# Substitutions in a minibinder against a Halomonas RNA 2',3'-cyclic phosphodiesterase

The target was the RNA 2',3'-cyclic phosphodiesterase from Halomonas.

Target sequence: MANQRRLFLALWPDPAMREELSRATDQAHRACGGHPVAPENFHLTLAFLGQVPDERLPTLLALTNAFSWPSGTITLDRVGYFQHTGMLWLGSQAPTPDLLGLYQRLWRSLADEGLSAPEREFLPHVTLLRHAAPPSPGILPSVSLSWHYNTLQLIESVTTAGGPRYTSLATSSGE

Starting minibinder sequence: MRRRLSREERLLRRMLRFAREMNVPPDDLGIYELYEVIKALRRGDREAVRKYRKPVERFFTLEELRRAARE

All structures and outcomes described here came from computational predictions of the binding interface, not from measurement.

## Pro26 to Ile

Binder Pro26 lay in the loop after helix 1, against the target's strand residues Arg6 and Phe48. Modelled with the target, the Ile mutant was seemingly a much weaker binder than the reference (the best design so far, here the starting one). It could not be placed reliably, so its contacts were unknown. Proline's ring may have fixed the loop in a shape that isoleucine could not maintain.

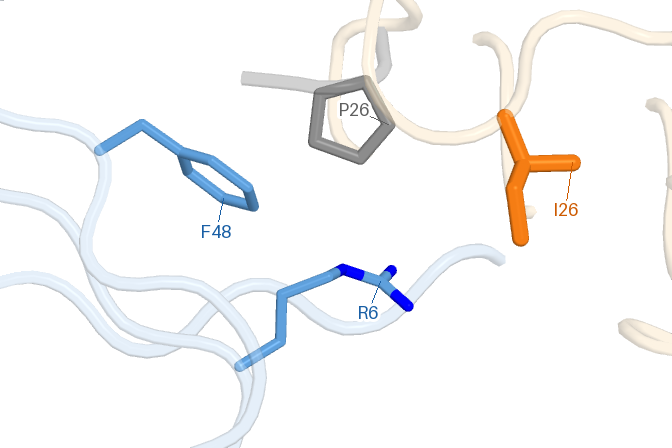
Pro26 to Ile, overlaid on the reference pose near target Arg6 and Phe48, with the old side chain gray, the new one orange and target residues blue. Here and below, any dashes link polar atoms that lie close in one sampled model; the text goes by what most predictions agree on, which may be fewer bonds.

## Pro25 to Ile and Asp27 to Glu

In the same binder loop, Pro25 rested on target Phe8 and Thr45. Asp27 lay against target Pro164 and Tyr166, hydrogen bonding to Tyr166 and, through its backbone, to Arg130. The predicted binding call for the pair was a gain, and this mutant became the reference.

Ile25 still met Phe8. Glu27 stayed against Pro164 and Tyr166 but now hydrogen bonded to target Ser157, plausibly because it reached further. The contribution of each substitution could not be separated.

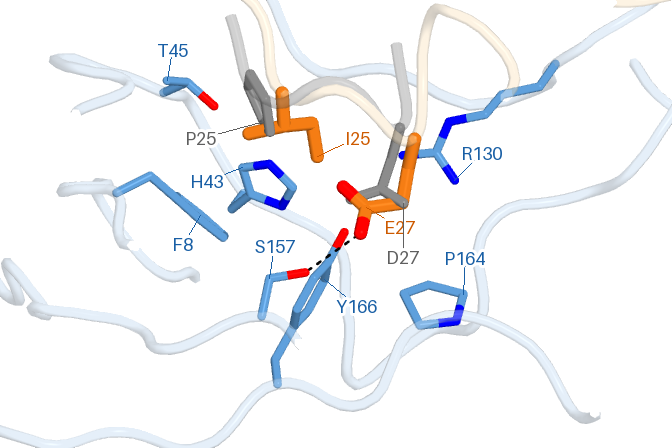
Pro25 to Ile and Asp27 to Glu, with target Phe8, Thr45, Arg130, Ser157, Pro164 and Tyr166.

## Glu27 to Ala

The binder's new Glu27 engaged target Ser157, Pro164 and Tyr166. Following its substitution with Ala, predicted binding was greatly reduced, and Glu was kept. Ala27 made only a backbone hydrogen bond to target Arg130, which apparently could not replace the lost side-chain packing and hydrogen bonding.

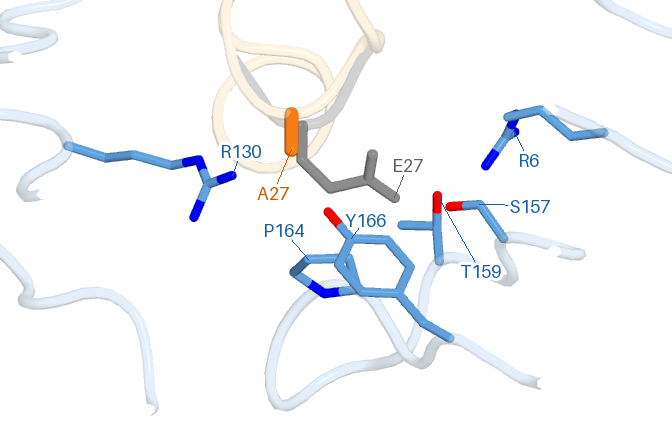
Glu27 to Ala, with target Arg130, Ser157, Pro164 and Tyr166.

## Glu27 to Arg and Phe59 to Tyr

This mutant replaced binder Glu27, the partner of target Ser157, together with Phe59 in helix 3, which grazed target Thr85. Incorporating both substitutions was predicted to reduce affinity sharply, and neither was retained. No dependable pose emerged. A positive charge near target Arg130 could have been repelled, but an effect of Tyr59 could not be excluded.

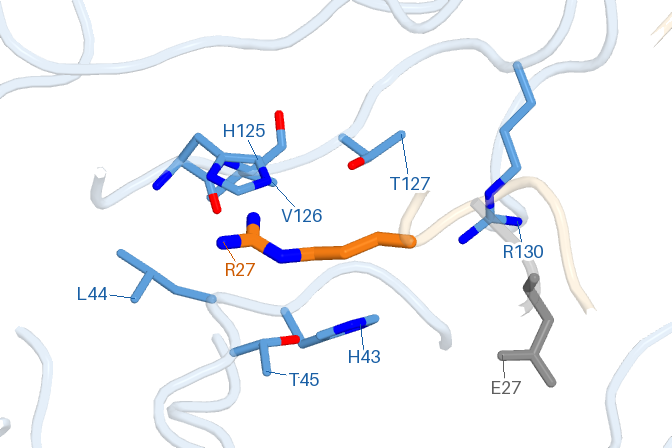
Glu27 to Arg, overlaid on the reference pose near target His43, Thr45, His125, Thr127 and Arg130.

## Asn23 to Ile

Binder Asn23, early in the loop, hydrogen bonded to the backbone of target Leu46 and Phe48 and lay against Pro118. The Ile mutant appeared in the model to be a far weaker binder and was discarded. Its position on the target was uncertain. Asparagine's amide can both donate and accept hydrogen bonds, so a hydrocarbon replacement probably left the target strand's backbone without a partner.

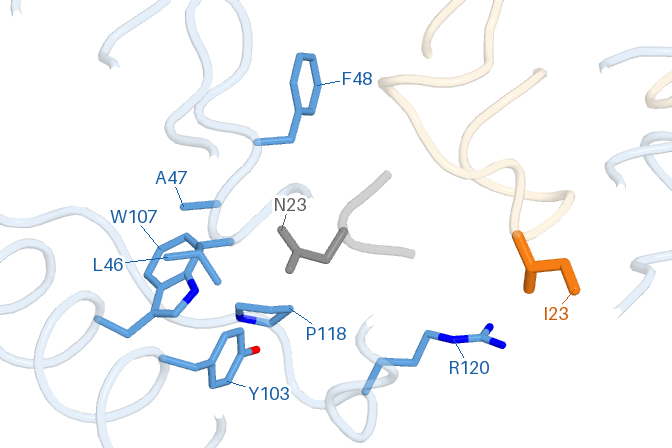
Asn23 to Ile, overlaid on the reference pose near target Leu46, Phe48, Trp107 and Pro118.

## Tyr32 to Arg

In binder helix 2, Tyr32 lay against target Thr159, Thr160, Ala161 and Gly163 and hydrogen bonded to the Ala161 backbone. The computed binding call for Arg was essentially no change, so the reference stood. Arg32 only brushed Ala161, suggesting that the tyrosine's contacts, although extensive, contributed little.

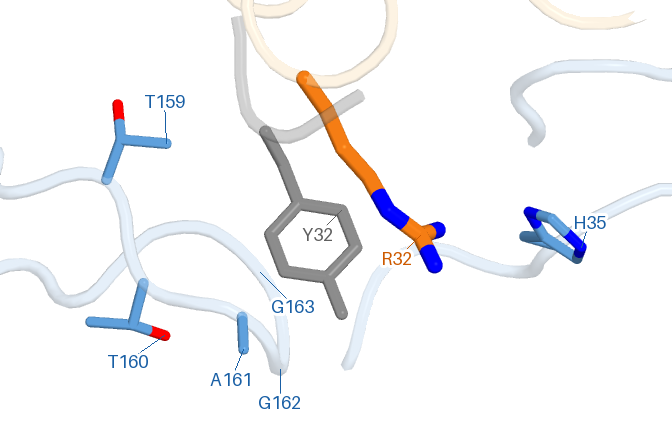
Tyr32 to Arg, with target Thr159, Thr160, Ala161 and Gly163.

## Glu27 to Asn

Here a shorter, neutral amide replaced the binder glutamate that contacted target Ser157, Pro164 and Tyr166. After the substitution, predicted binding fell steeply, and Glu again remained.

Asn27 touched target Arg130 and Pro164 but no longer engaged Ser157 or Tyr166. The neighbouring binder Asp28 also lost its salt bridge with Arg130. Together with the Ala result, this suggested that the position needed glutamate's reach, its charge, or both.

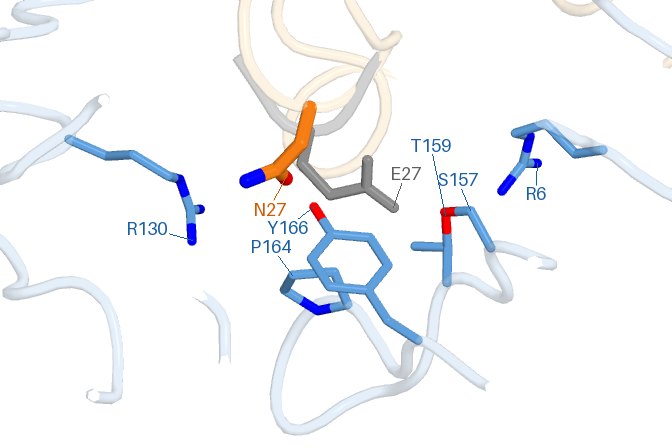
Glu27 to Asn, with target Arg130, Ser157, Pro164 and Tyr166.

## Glu21 to Asp and Pro55 to Lys

Binder Glu21, in helix 1, made marginal contact with target Pro118 and Arg120, while Pro55, in helix 3, rested on target His131. Introducing Asp and Lys was predicted to lower affinity greatly, and the pair was rejected. The complex could not be modelled with confidence. Pro55 had the firmer contact, making its loss a plausible cause, but neither substitution was tested alone.

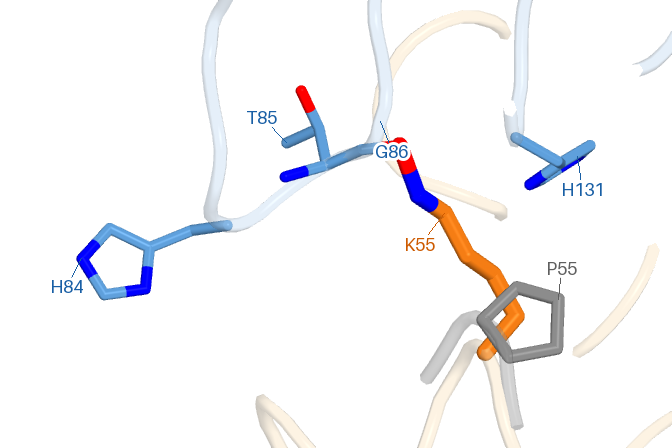
Pro55 to Lys, with target His84, Thr85, Gly86 and His131.

## Leu16 to Tyr

Leu16, in binder helix 1, sat against target Phe48 and Gln51. Modelled in the complex, the Tyr mutant seemed a much poorer binder, and Leu stayed. Tyr16 kept Gln51 and both contacted and hydrogen bonded to target Arg6, but it lost Phe48. The new bond apparently did not compensate for leucine's nonpolar fit against that ring.

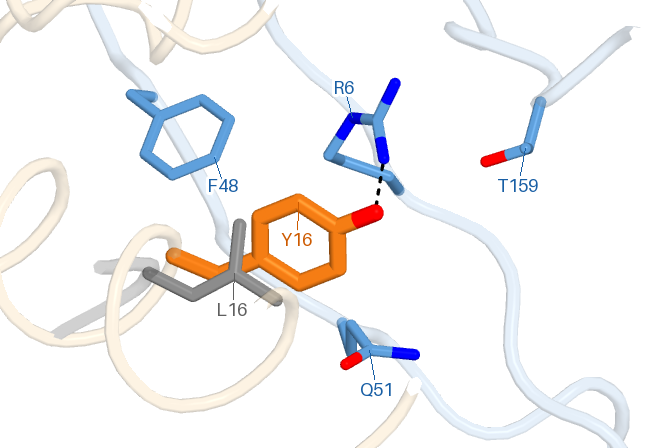
Leu16 to Tyr, with target Arg6, Phe48 and Gln51.

## Met22 to Glu

Binder Met22, at the end of helix 1, lay along Arg120 in a target loop. The predicted call for Glu was a gain in binding, and the mutant became the reference.

Glu22 preserved the packing and added a salt bridge with Arg120, while binder Arg20 gained contact with target Trp107. Glutamate probably suited this site because its methylene groups could lie along the arginine while its carboxylate paired with the positive charge.

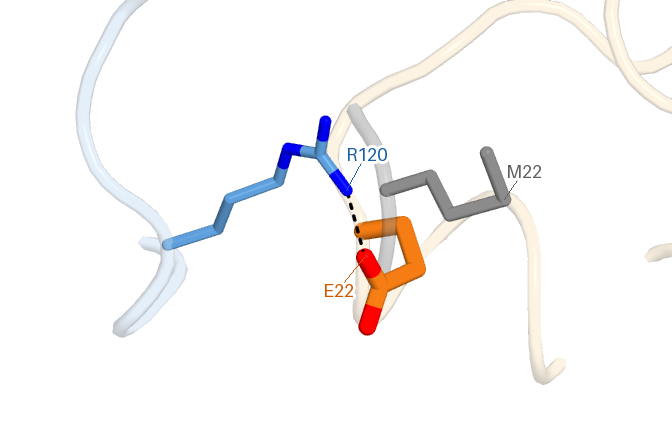
Met22 to Glu, with target Arg120.

## Asp28 to Asn

In the binder loop, Asp28 formed a salt bridge with target Arg130, touched Met87 and hydrogen bonded through its backbone to Thr85. Following substitution with Asn, computed binding was greatly reduced, so Asp was retained. Asn28 lost these interactions and lay against target Phe82 instead. Because the two side chains are nearly the same size, the missing charge was the likely cause.

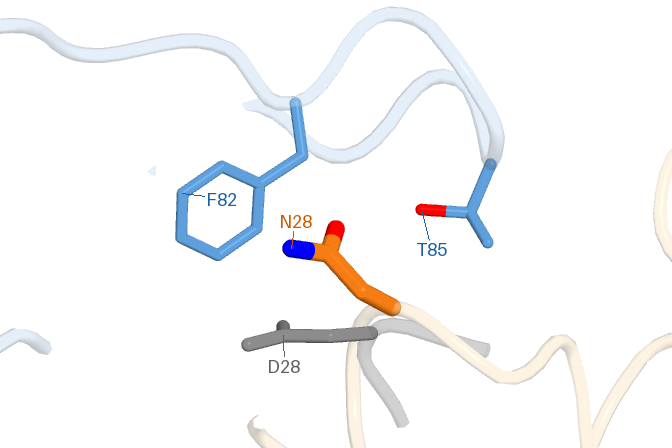
Asp28 to Asn, with the reference binder overlaid on the mutant pose near target Phe82 and Thr85.

## Ala19 to Leu and Val24 to Phe

Both binder residues faced target Phe48: Ala19 pressed on it from helix 1, and Val24 touched it lightly from the loop. Incorporating the two larger side chains was expected to cut affinity severely, and neither was carried forward. No reliable pose was obtained. Crowding around Phe48 was a reasonable explanation, although either substitution, or both, could have been responsible.

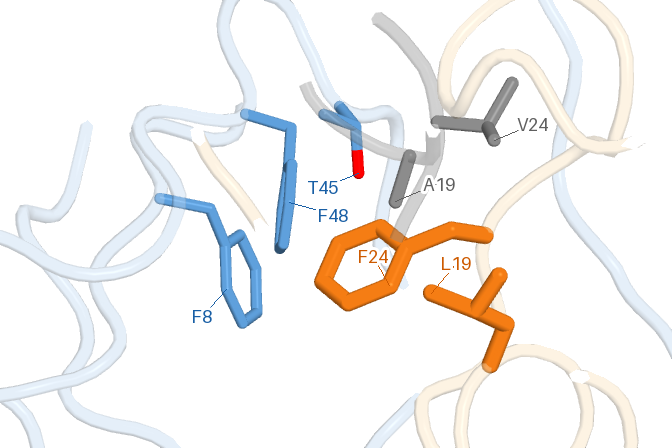
Ala19 to Leu and Val24 to Phe, with target Phe8, Thr45 and Phe48.

## Tyr32 to Phe

In the reference that now carried Glu22, binder Tyr32 only grazed target Ala161. The Phe mutant was seemingly a stronger binder in the modelled complex and became the reference.

Phe32 settled against Ala161. Removing the hydroxyl may have let the ring sit closer to this small nonpolar residue. That reading was consistent with the earlier tolerance of Arg, since both results suggested that the hydroxyl was dispensable.

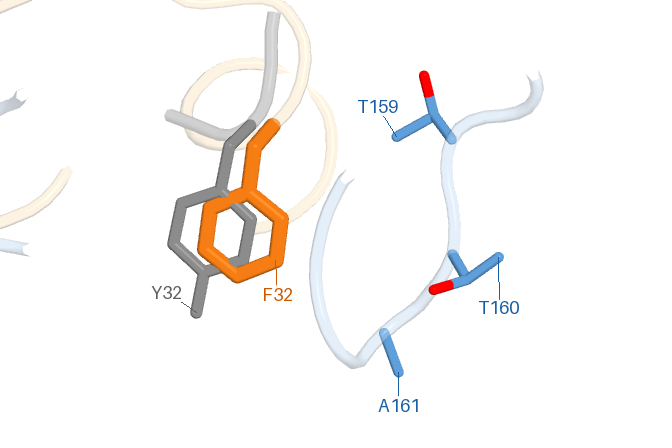
Tyr32 to Phe, with target Thr159, Thr160 and Ala161.

## Lys54 to Gln

Binder Lys54, in helix 3, made only glancing contact with target His84. The binding call for Gln was no appreciable predicted change, and Lys was kept. Gln54 brushed target Gln83 and His84, while binder Glu33 lost its contact with target His131. These interactions were probably too peripheral to matter much.

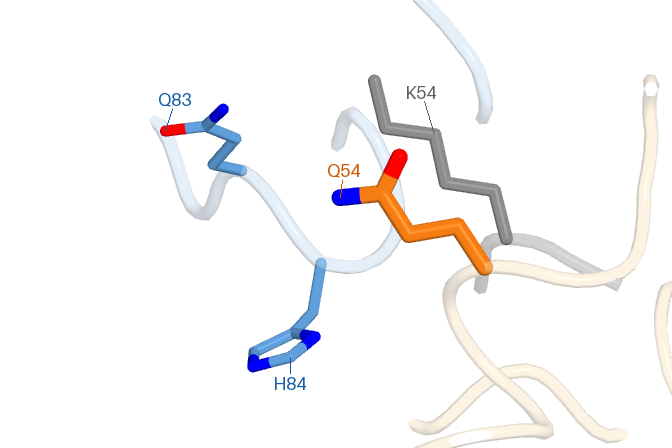
Lys54 to Gln, with target Gln83 and His84.

## Glu57 to Pro

Binder Glu57, also in helix 3, had no consistent contact with the target. With Pro in its place, predicted binding was greatly reduced, and the reference was unchanged. The mutant had no trustworthy pose, and lost side-chain contacts could not explain the result. Proline lacks a backbone amide hydrogen and may have distorted the helix that presented binder Pro55 and Arg58 to target His131 and His84.

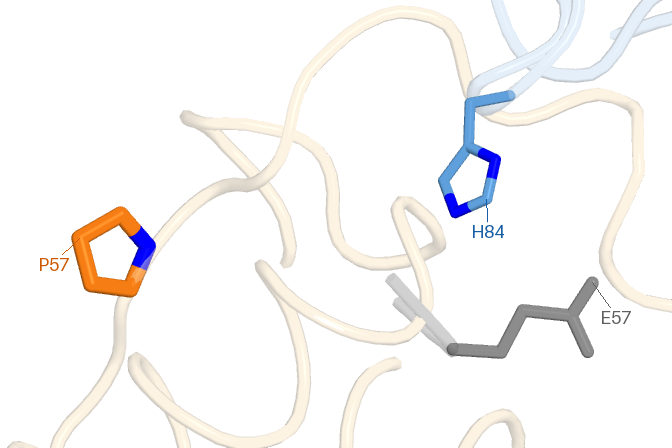
Glu57 to Pro, overlaid on the reference pose near target His84.

## The resulting design and the target's preferences

The best design combined Met22 to Glu, Pro25 to Ile, Asp27 to Glu and Tyr32 to Phe. It was predicted to bind far better than the starting design, and its interface was modelled with confidence.

Final sequence: MRRRLSREERLLRRMLRFAREENVIPEDLGIFELYEVIKALRRGDREAVRKYRKPVERFFTLEELRRAARE

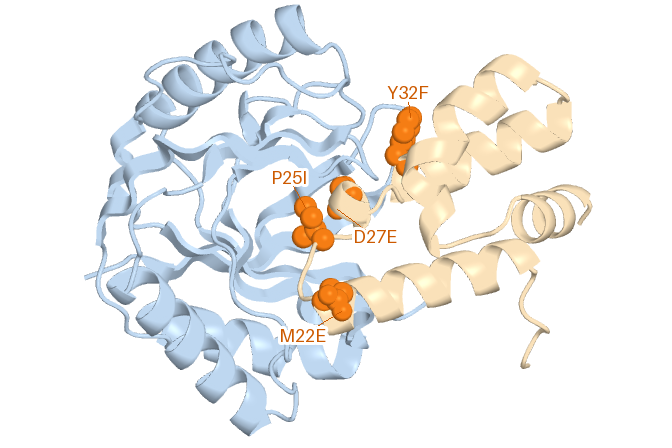
The final complex, with the target pale blue, the binder pale orange and side chains that differ from the start shown as orange spheres.

The predictions favored an interface carried by the end of binder helix 1 and the following loop. Acidic side chains suited three positions: Glu22 paired with target Arg120, Asp28 paired with Arg130, and Glu27 reached Ser157 while lying against Pro164 and Tyr166. Binder Asn23 supplied an amide for the backbone of target Leu46 and Phe48.

Compact nonpolar residues were favored around target Phe48, namely binder Leu16, Pro26 and probably Ala19. Binder Ile25 covered target Phe8 and Thr45, although its own benefit was never isolated. Further out, a plain aromatic ring at binder position 32 suited target Ala161, while position 54 tolerated either Lys or Gln.

The predictions argued against replacing the acids at binder positions 27 and 28 with neutral residues, putting a hydrophobic side chain at 23, adding bulk near target Phe48, exchanging Pro26 for Ile, or introducing proline at position 57 in helix 3.